The target is an anti-sigma factor antagonist from Geodermatophilaceae: MLFAVARGAVNGLPVLRVRGELDLSTVPLLAAYVDDALAPGPRSLVIDLTDTAFLDSSGARHLVHTAKRAAEAGTALQVVCPRGNVPVRLIIDLLELQRLVPVVESATLTDGEVGS

The starting binder is a nanobody of 126 residues: QVQLVESGGGLVQPGGSLRLSCAASGFDFDYSPMNWVRQPPGKGLEWVSGIVGRSGYKTYADSVEGRFTIIRDNDKKMVYLQMTSLKTEDTAVYYCAKDDEIPAGKSGYAGGFGSEGQGTQVTVSS

Structure prediction before any mutation:
Amino acid sequence: MLFAVARGAVNGLPVLRVRGELDLSTVPLLAAYVDDALAPGPRSLVIDLTDTAFLDSSGARHLVHTAKRAAEAGTALQVVCPRGNVPVRLIIDLLELQRLVPVVESATLTDGEVGS
Amino acid sequence: QVQLVESGGGLVQPGGSLRLSCAASGFDFDYSPMNWVRQPPGKGLEWVSGIVGRSGYKTYADSVEGRFTIIRDNDKKMVYLQMTSLKTEDTAVYYCAKDDEIPAGKSGYAGGFGSEGQGTQVTVSS
């Protein structure tokens, strides 16, 4: 599966959809998308891992870094990982990523969100 | 108004070169990732290359890596695709595309490319 990041938006608020494997070699692309998404100072950012096939410790560390950057910018971050994405949820649980990053099963419906 | 206008397509022989251009207006181009996608005859859209906004980080499909170069000029609001070593398999309508907004009322994330111009035809034939 090719690694890709696609930028969408919900009511003008950025959503970054990550496909493929998020690891050391692919993090730079996501980082570049995050830089662009945060630069205008949006009130929220969604990183959507629905179609992400794999996440390793390097990818997880980047998501932690992104959460810190979003907090410093005043941007409310959500990292979406539906329960159906078992491979990625296993890594999230193993690394206890939810302690450092706001991981949700679906985007919340509040303040410009589009939810399930 | 988002407007994307592609140009520079044409008929070339295998091994030839073309440079495609895309003029963009009606959106915050400097922070928008831009992409080239193509539609071969009778097939669906295939992603070719992308370039991130201000950082200029470039990505390519395996089938074109080493042969195509994506370039953006934020001052002129232009995206280019420099194509070399063209093959008959590169025959397609090429579209400049930006990532688009998720439509209101849909859950989660609307992937893919929502905004494209009318495209420019590239035909690679002997």
């Amino acid at each position: 599966m090719l690694f890709a990041v696609a930028r969408g938006a919900v009511n003008g608020l950025p959503v970054l959809r990550v496909r493929g494997e998020l690891d050391l070699s692919t993090v730079p692309l996501l980082a570049a998308y995050v830089d662009d998404a945060l630069a205008p100072g949006p009130r929220s950012l969604v990183i959507d891992l629905t179609d992400t096939a794999f996440l390793d410790s390097s990818g997880a560390r980047h998501l932690v870094h992104t959460a810190k950057r979003a907090a410093e910018a005043g941007t409310a971050l959500q990292v979406v990982c539906p329960r159906g994405n078992v491979p990625v949820r296993l890594i999230i649980d193993l690394l206890e990523l939810q302690r450092l990053v706001p991981v949700v099963e679906s985007a919340t419906l509040t303040d410009g969100e589009v939810g399930s | 108004q988002v407007q994307l206008v592609e140009s520079g397509g044409g008929l070339v022989q295998p091994g030839g070169s073309l440079r495609l251009s895309c003029a963009a207006s009606g959106f915050d181009f400097d922070y928008s990732p831009m992409n080239w996608v193509r539609q071969p005859p009778g097939k669906g859209l295939e992603w070719v290359s992308g370039i991130v906004g201000r950082s200029g980080y470039k990505t390519y499909a395996d089938s074109v890596e080493g042969r195509f170069t994506i370039i953006r000029d934020n001052d002129k609001k232009m995206v280019y695709l420099q194509m070399t070593s063209l093959k008959t398999e590169d025959t397609a309508v090429y579209y400049c595309a930006k990532d688009d907004e998720i439509p209101a009322g849909k859950s989660g994330y609307a992937g893919g490319f929502g905004s494209e111009g009318q495209g420019t035809q590239v035909t690679v034939s002997s």

The site has a strand side and a helix side. Target residues Ala4 to Arg7 form a strand, preceded by the loop residues Leu2 and Phe3, with Arg19 on another strand nearby. The helical stretch presents Thr26, a largely hydrophobic patch of Pro28, Leu29, Ala32 and Tyr33, and the acidic Asp36. Residues are numbered sequentially along each chain, without an antibody numbering scheme.

All the structures and binding changes here are computed by a model, not measured. Each variant is built on and compared with the best design so far, called the template. The first template is the starting nanobody, which the model cannot place reliably on the target.

## Variant 1: Tyr57Val

Tyr57Val leaves predicted affinity about the same. The binder's new valine rests against target Leu29, a reasonable pairing of hydrophobic side chains. With no dependable pose for the template, we cannot tell what the larger tyrosine was doing by comparison. Tyr57 stays.

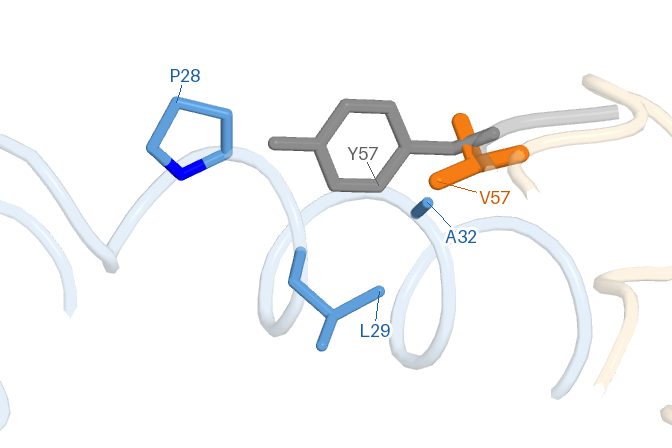
Tyr57Val with target Pro28, Leu29 and Ala32, showing the old side chain in gray, the new one in orange and target residues in blue. These views use one predicted model apiece and draw its polar contacts as dashes; only those that persist from model to model count as bonds in the text.

## Variant 2: Tyr57Trp + Tyr109Asp

Tyr57Trp + Tyr109Asp underperforms the template in silico. One edit enlarges an aromatic ring, and the other replaces a ring with a negative charge. Neither design settles into a trustworthy pose, so there are no contacts to explain the decline or divide the blame. Both edits are dropped.

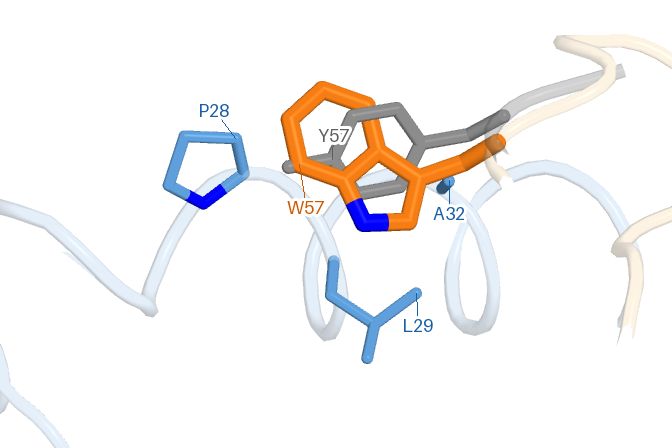
Tyr57Trp beside target Pro28, Leu29 and Ala32.

## Variant 3: Tyr109Arg

With Tyr109Arg, predicted affinity increases sharply. The nanobody now takes a well-defined position on the target, yet the arginine's own surroundings do not explain why. It lies close to target Arg19, where like charges would ordinarily repel. Its benefit may be indirect, perhaps through the shape of CDR3, the long binding loop that carries it. This variant becomes the template.

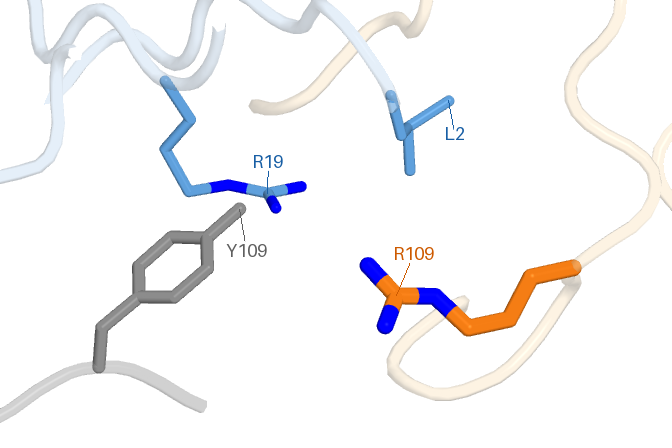
Tyr109Arg with target Leu2 and Arg19, the earlier binder overlaid on the variant's pose.

## Variant 4: Ser55Gly

Ser55Gly is predicted to weaken binding greatly. In the template, Ser55 of the binder's CDR2 loop sits against target Ala32 and hydrogen-bonds to that residue's backbone, while its own backbone bonds to target Asp36. With glycine, the model no longer finds a reliable pose. Removing the hydroxyl and making the loop more flexible probably loosens its hold on the helix. The template keeps Ser55.

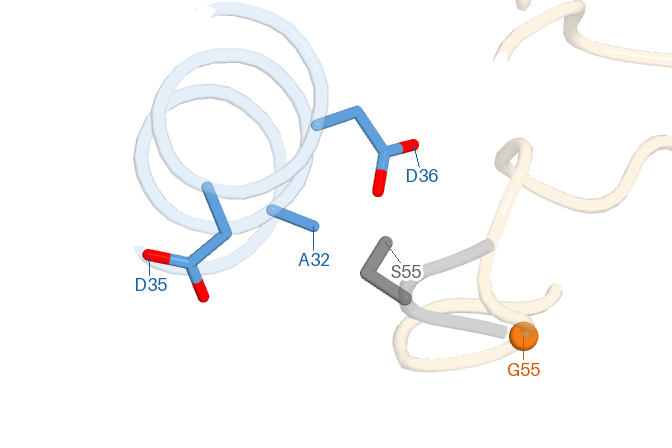
Ser55Gly next to target Ala32, Asp35 and Asp36.

## Variant 5: Ser32Asp

Predicted affinity decreases with Ser32Asp. The binder's Ser32, in the CDR1 loop, hydrogen-bonds to target Arg7, whereas aspartate lies against that arginine and forms a salt bridge. That looks attractive locally, but the neighboring binder residue Tyr31 loses its contact with target Pro40. The new charge may also add little, since the binder's Asp100 already pairs with the same arginine. The edit is set aside.

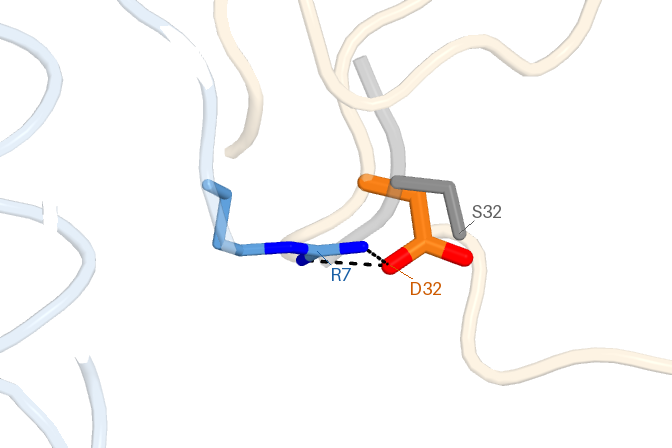
Ser32Asp and target Arg7.

## Variant 6: Asp100Tyr

Asp100Tyr underperforms in silico. Asp100, in the binder's CDR3, engages target Arg7 through a salt bridge, side-chain packing and a backbone-to-backbone hydrogen bond, and its backbone also bonds to target Tyr33. Of these, tyrosine keeps only the backbone link to Arg7, and it leans on target Ala6 instead.

The pose shifts too. Binder Ser55 loses its hold on target Ala32, and binder Ile102 loses its backbone bond to target Val5. This suggests that the aspartate helps align the wider interface, and it is retained.

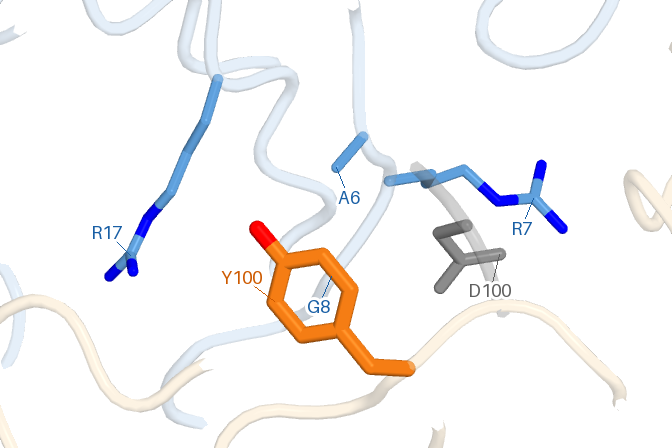
Asp100Tyr with target Ala6, Arg7, Gly8 and Arg17, the earlier binder overlaid on the variant's pose.

## Variant 7: Ser32Pro + Ser55Asp

Together, Ser32Pro + Ser55Asp are predicted to weaken binding severely. The template's Ser32 bonds to target Arg7 and its Ser55 to target Ala32 and Asp36, but the variant cannot be placed with any certainty. Proline removes a hydroxyl and constrains the backbone, while aspartate at 55 would bring a negative charge near target Asp36. Either could be responsible, and neither is kept.

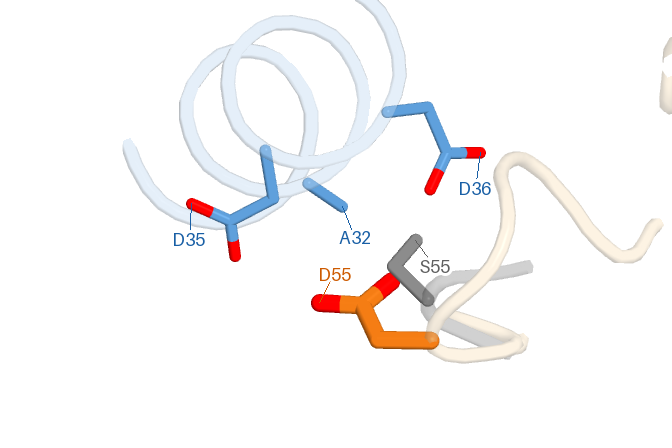
Ser55Asp overlaid on the template's pose, with target Ala32, Asp35 and Asp36.

## Variant 8: Tyr57Arg + Ile102Leu

Tyr57Arg + Ile102Leu brings a large decrease in predicted affinity. In the template, Tyr57 covers target Pro28, Leu29 and Ala32. Binder Ile102 nestles against target Leu29 and Tyr33, with its backbone bonded to target Val5 and Tyr33.

The variant has no dependable pose. Arginine may suit the hydrophobic patch poorly, and leucine's different branching may fit less well, but their effects cannot be separated here. The template is unchanged.

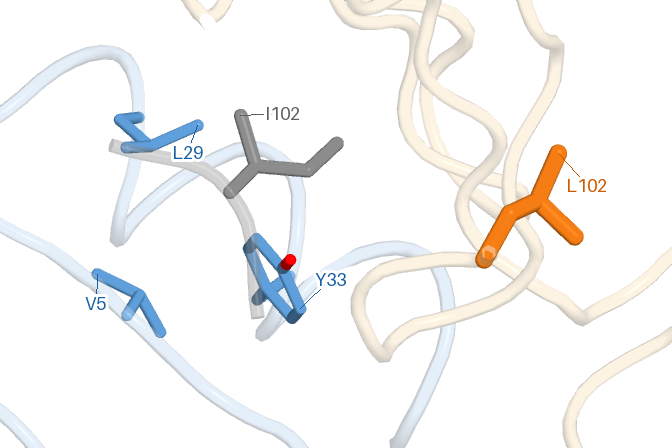
Ile102Leu overlaid on the template's pose, with target Val5, Leu29 and Tyr33.

## Variant 9: Ile102Val

Ile102Val is predicted to strengthen binding. Valine makes the same contacts as isoleucine: backbone pairing with target Val5, a backbone hydrogen bond to target Tyr33, and packing against target Leu29 and Tyr33. The contacts alone therefore do not account for the gain. One possibility is that valine, a carbon smaller, fits more easily while keeping the beta-branched shape that favors an extended backbone. Val102 joins Arg109 in the template.

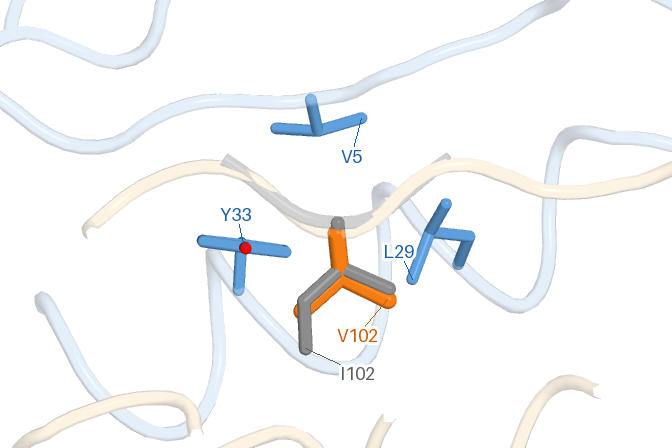
Ile102Val among target Val5, Leu29 and Tyr33.

## Variant 10: Arg54His + Asp100Asn

Arg54His + Asp100Asn underperforms by a wide margin in silico. Histidine preserves the backbone bond from binder position 54 to target Asp36. Asparagine keeps the packing and backbone bonds of Asp100 and adds a hydrogen bond to the backbone of target Arg7, but being neutral, it gives up the salt bridge.

Elsewhere, binder Tyr31 and Ser32 lose their bonds to that arginine, and Tyr31 leaves target Pro40. The missing charge is a plausible cause, consistent with Asp100Tyr, although the histidine may contribute. Both edits are discarded.

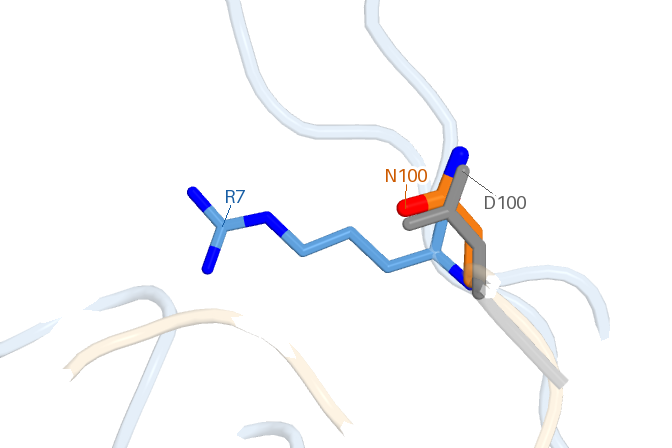
Asp100Asn alongside target Arg7.

## Variant 11: Val102Met

Predicted affinity decreases steeply with Val102Met. Like valine, methionine pairs its backbone with target Val5, bonds to target Tyr33 and touches target Leu29 and Tyr33, so no lost contact explains the result. Since valine also ranks above isoleucine, this position seems to prefer a compact, beta-branched side chain to a long, flexible one. Val102 remains.

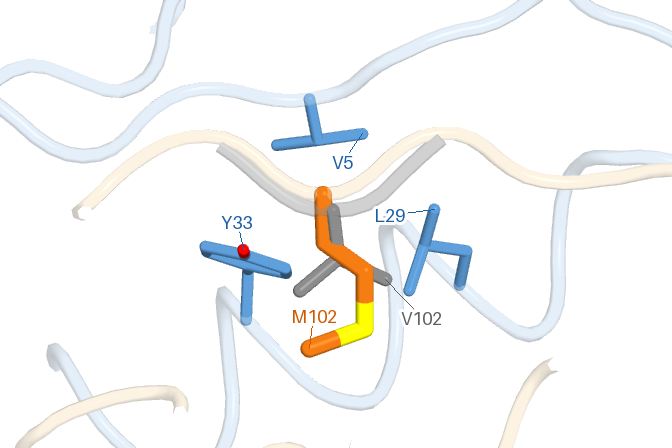
Val102Met with target Val5, Leu29 and Tyr33.

## Variant 12: Tyr31Ser + Ala104Met

Tyr31Ser + Ala104Met outperforms the template in silico. At binder position 31, serine gives up tyrosine's contact with target Pro40, keeps the backbone bond to target Arg7 and adds a side-chain hydrogen bond to it. At 104, alanine offered only backbone pairing with target Phe3. Methionine retains this and reaches across target Phe3, Thr26 and Leu29. Binder Ser55 also gains a side-chain bond to target Asp36.

Covering more hydrophobic surface and adding polar contacts could both help, so neither edit can take sole credit. Both enter the template.

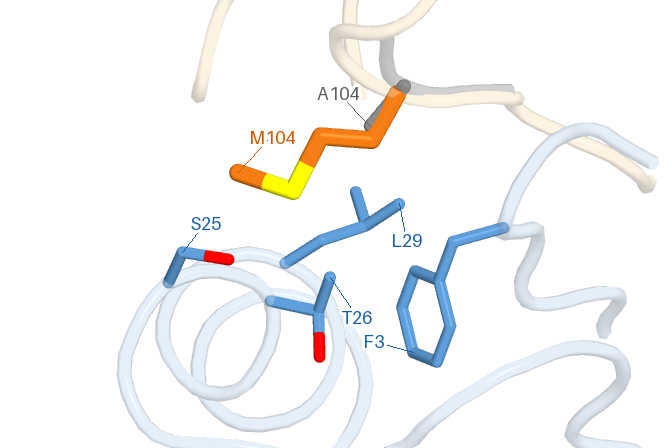
Ala104Met with target Phe3, Ser25, Thr26 and Leu29.

## Variant 13: Ser55Phe + Asp100Thr

Ser55Phe + Asp100Thr is predicted to weaken binding drastically. The template holds target Ala32 and Asp36 through Ser55, and target Arg7 and Tyr33 through Asp100, while the variant's placement is uncertain. Phenylalanine is probably too bulky for the serine's spot against the helix, and threonine cannot form a salt bridge. Their individual shares are unknown, and neither is carried forward.

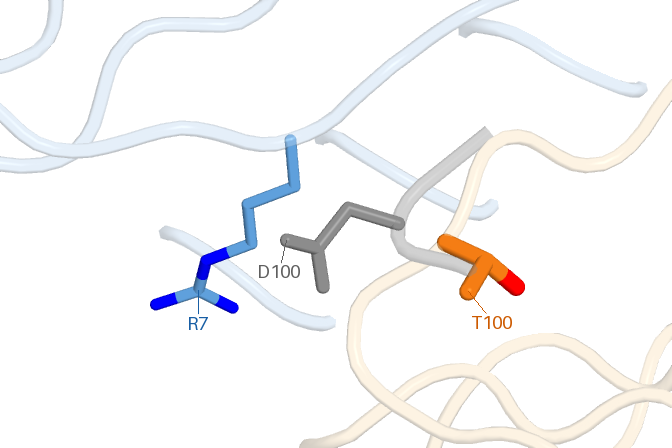
Asp100Thr near target Arg7.

## Variant 14: Gly114Asp

Gly114Asp makes little difference to predicted affinity. Neither glycine nor aspartate at this binder position keeps up any contact with the target, which probably explains why the added charge is tolerated. The template retains glycine.

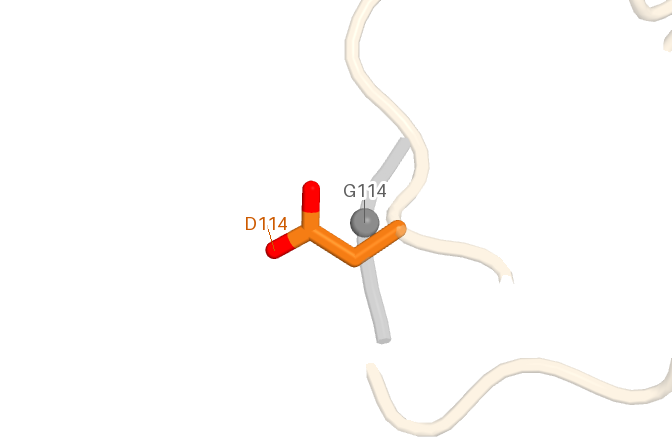
Gly114Asp, with no target residue near enough to be drawn.

## Variant 15: Arg54Lys

With Arg54Lys, predicted affinity holds roughly steady. Binder position 54 bonds to target Asp36 through its backbone, and lysine preserves both that bond and the positive charge. Binder Ser31 loses its side-chain bond to target Arg7, which suggests that this bond is not essential. Arg54 stays.

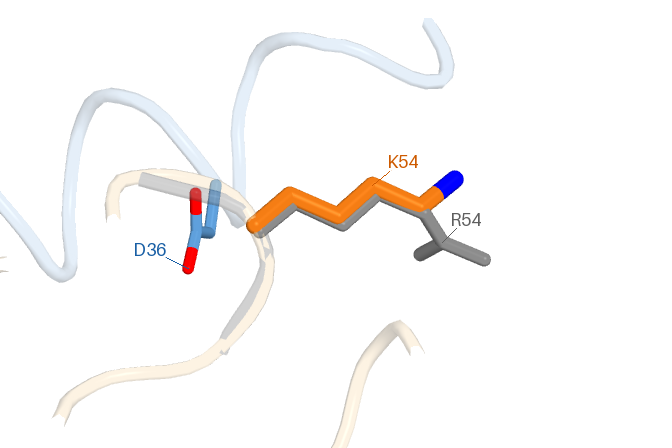
Arg54Lys beside target Asp36.

## What this target wants

The best design is variant 12, which carries Tyr31Ser + Ile102Val + Ala104Met + Tyr109Arg relative to the start. It far outperforms the starting nanobody in silico, and its interface is modelled with confidence.

Its sequence is: QVQLVESGGGLVQPGGSLRLSCAASGFDFDSSPMNWVRQPPGKGLEWVSGIVGRSGYKTYADSVEGRFTIIRDNDKKMVYLQMTSLKTEDTAVYYCAKDDEVPMGKSGRAGGFGSEGQGTQVTVSS

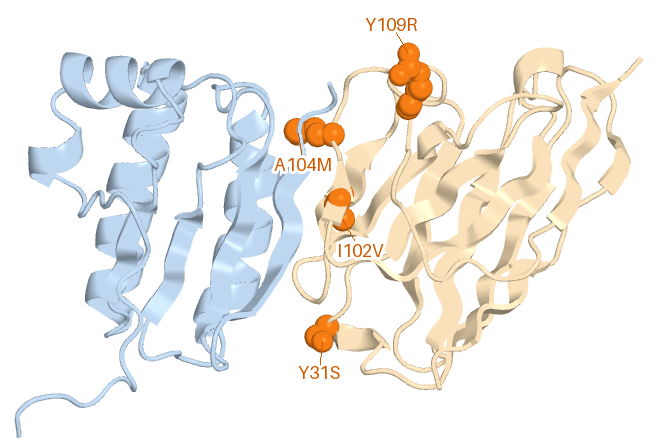
The whole final complex, with the target in pale blue, the binder in pale orange and the side chains that differ from the start as orange spheres.

The predictions favor a binder whose CDR3 runs along the target's first strand and the loop before it, pairing the backbones of binder positions 100, 102 and 104 with target Arg7, Val5 and Phe3. They prefer a negatively charged aspartate at 100 and a compact valine at 102. Methionine at 104 extends the hydrophobic contact, though it is tested only alongside Ser31. Between them, binder Glu101 forms a salt bridge with target Arg19 and binder Pro103 touches target Leu2, but neither is varied. Arginine at 109 is strongly favored over tyrosine, for reasons its contacts do not reveal.

Around this core, the predictions favor small hydroxyl side chains on the binder: Ser32 facing target Arg7, and Ser55 against target Ala32 and Asp36. The binder's Pro33, Val52 and Tyr57 add packing along the helix, with no substitution tried at 57 bringing a gain.

The edits to avoid, by these predictions, are those that remove the charge at binder position 100, lengthen the side chain at 102 or replace the serine at 55. An extra acid at binder position 32 is also disfavored, even though it makes a salt bridge, so each new contact has to be weighed against what happens across the rest of the interface.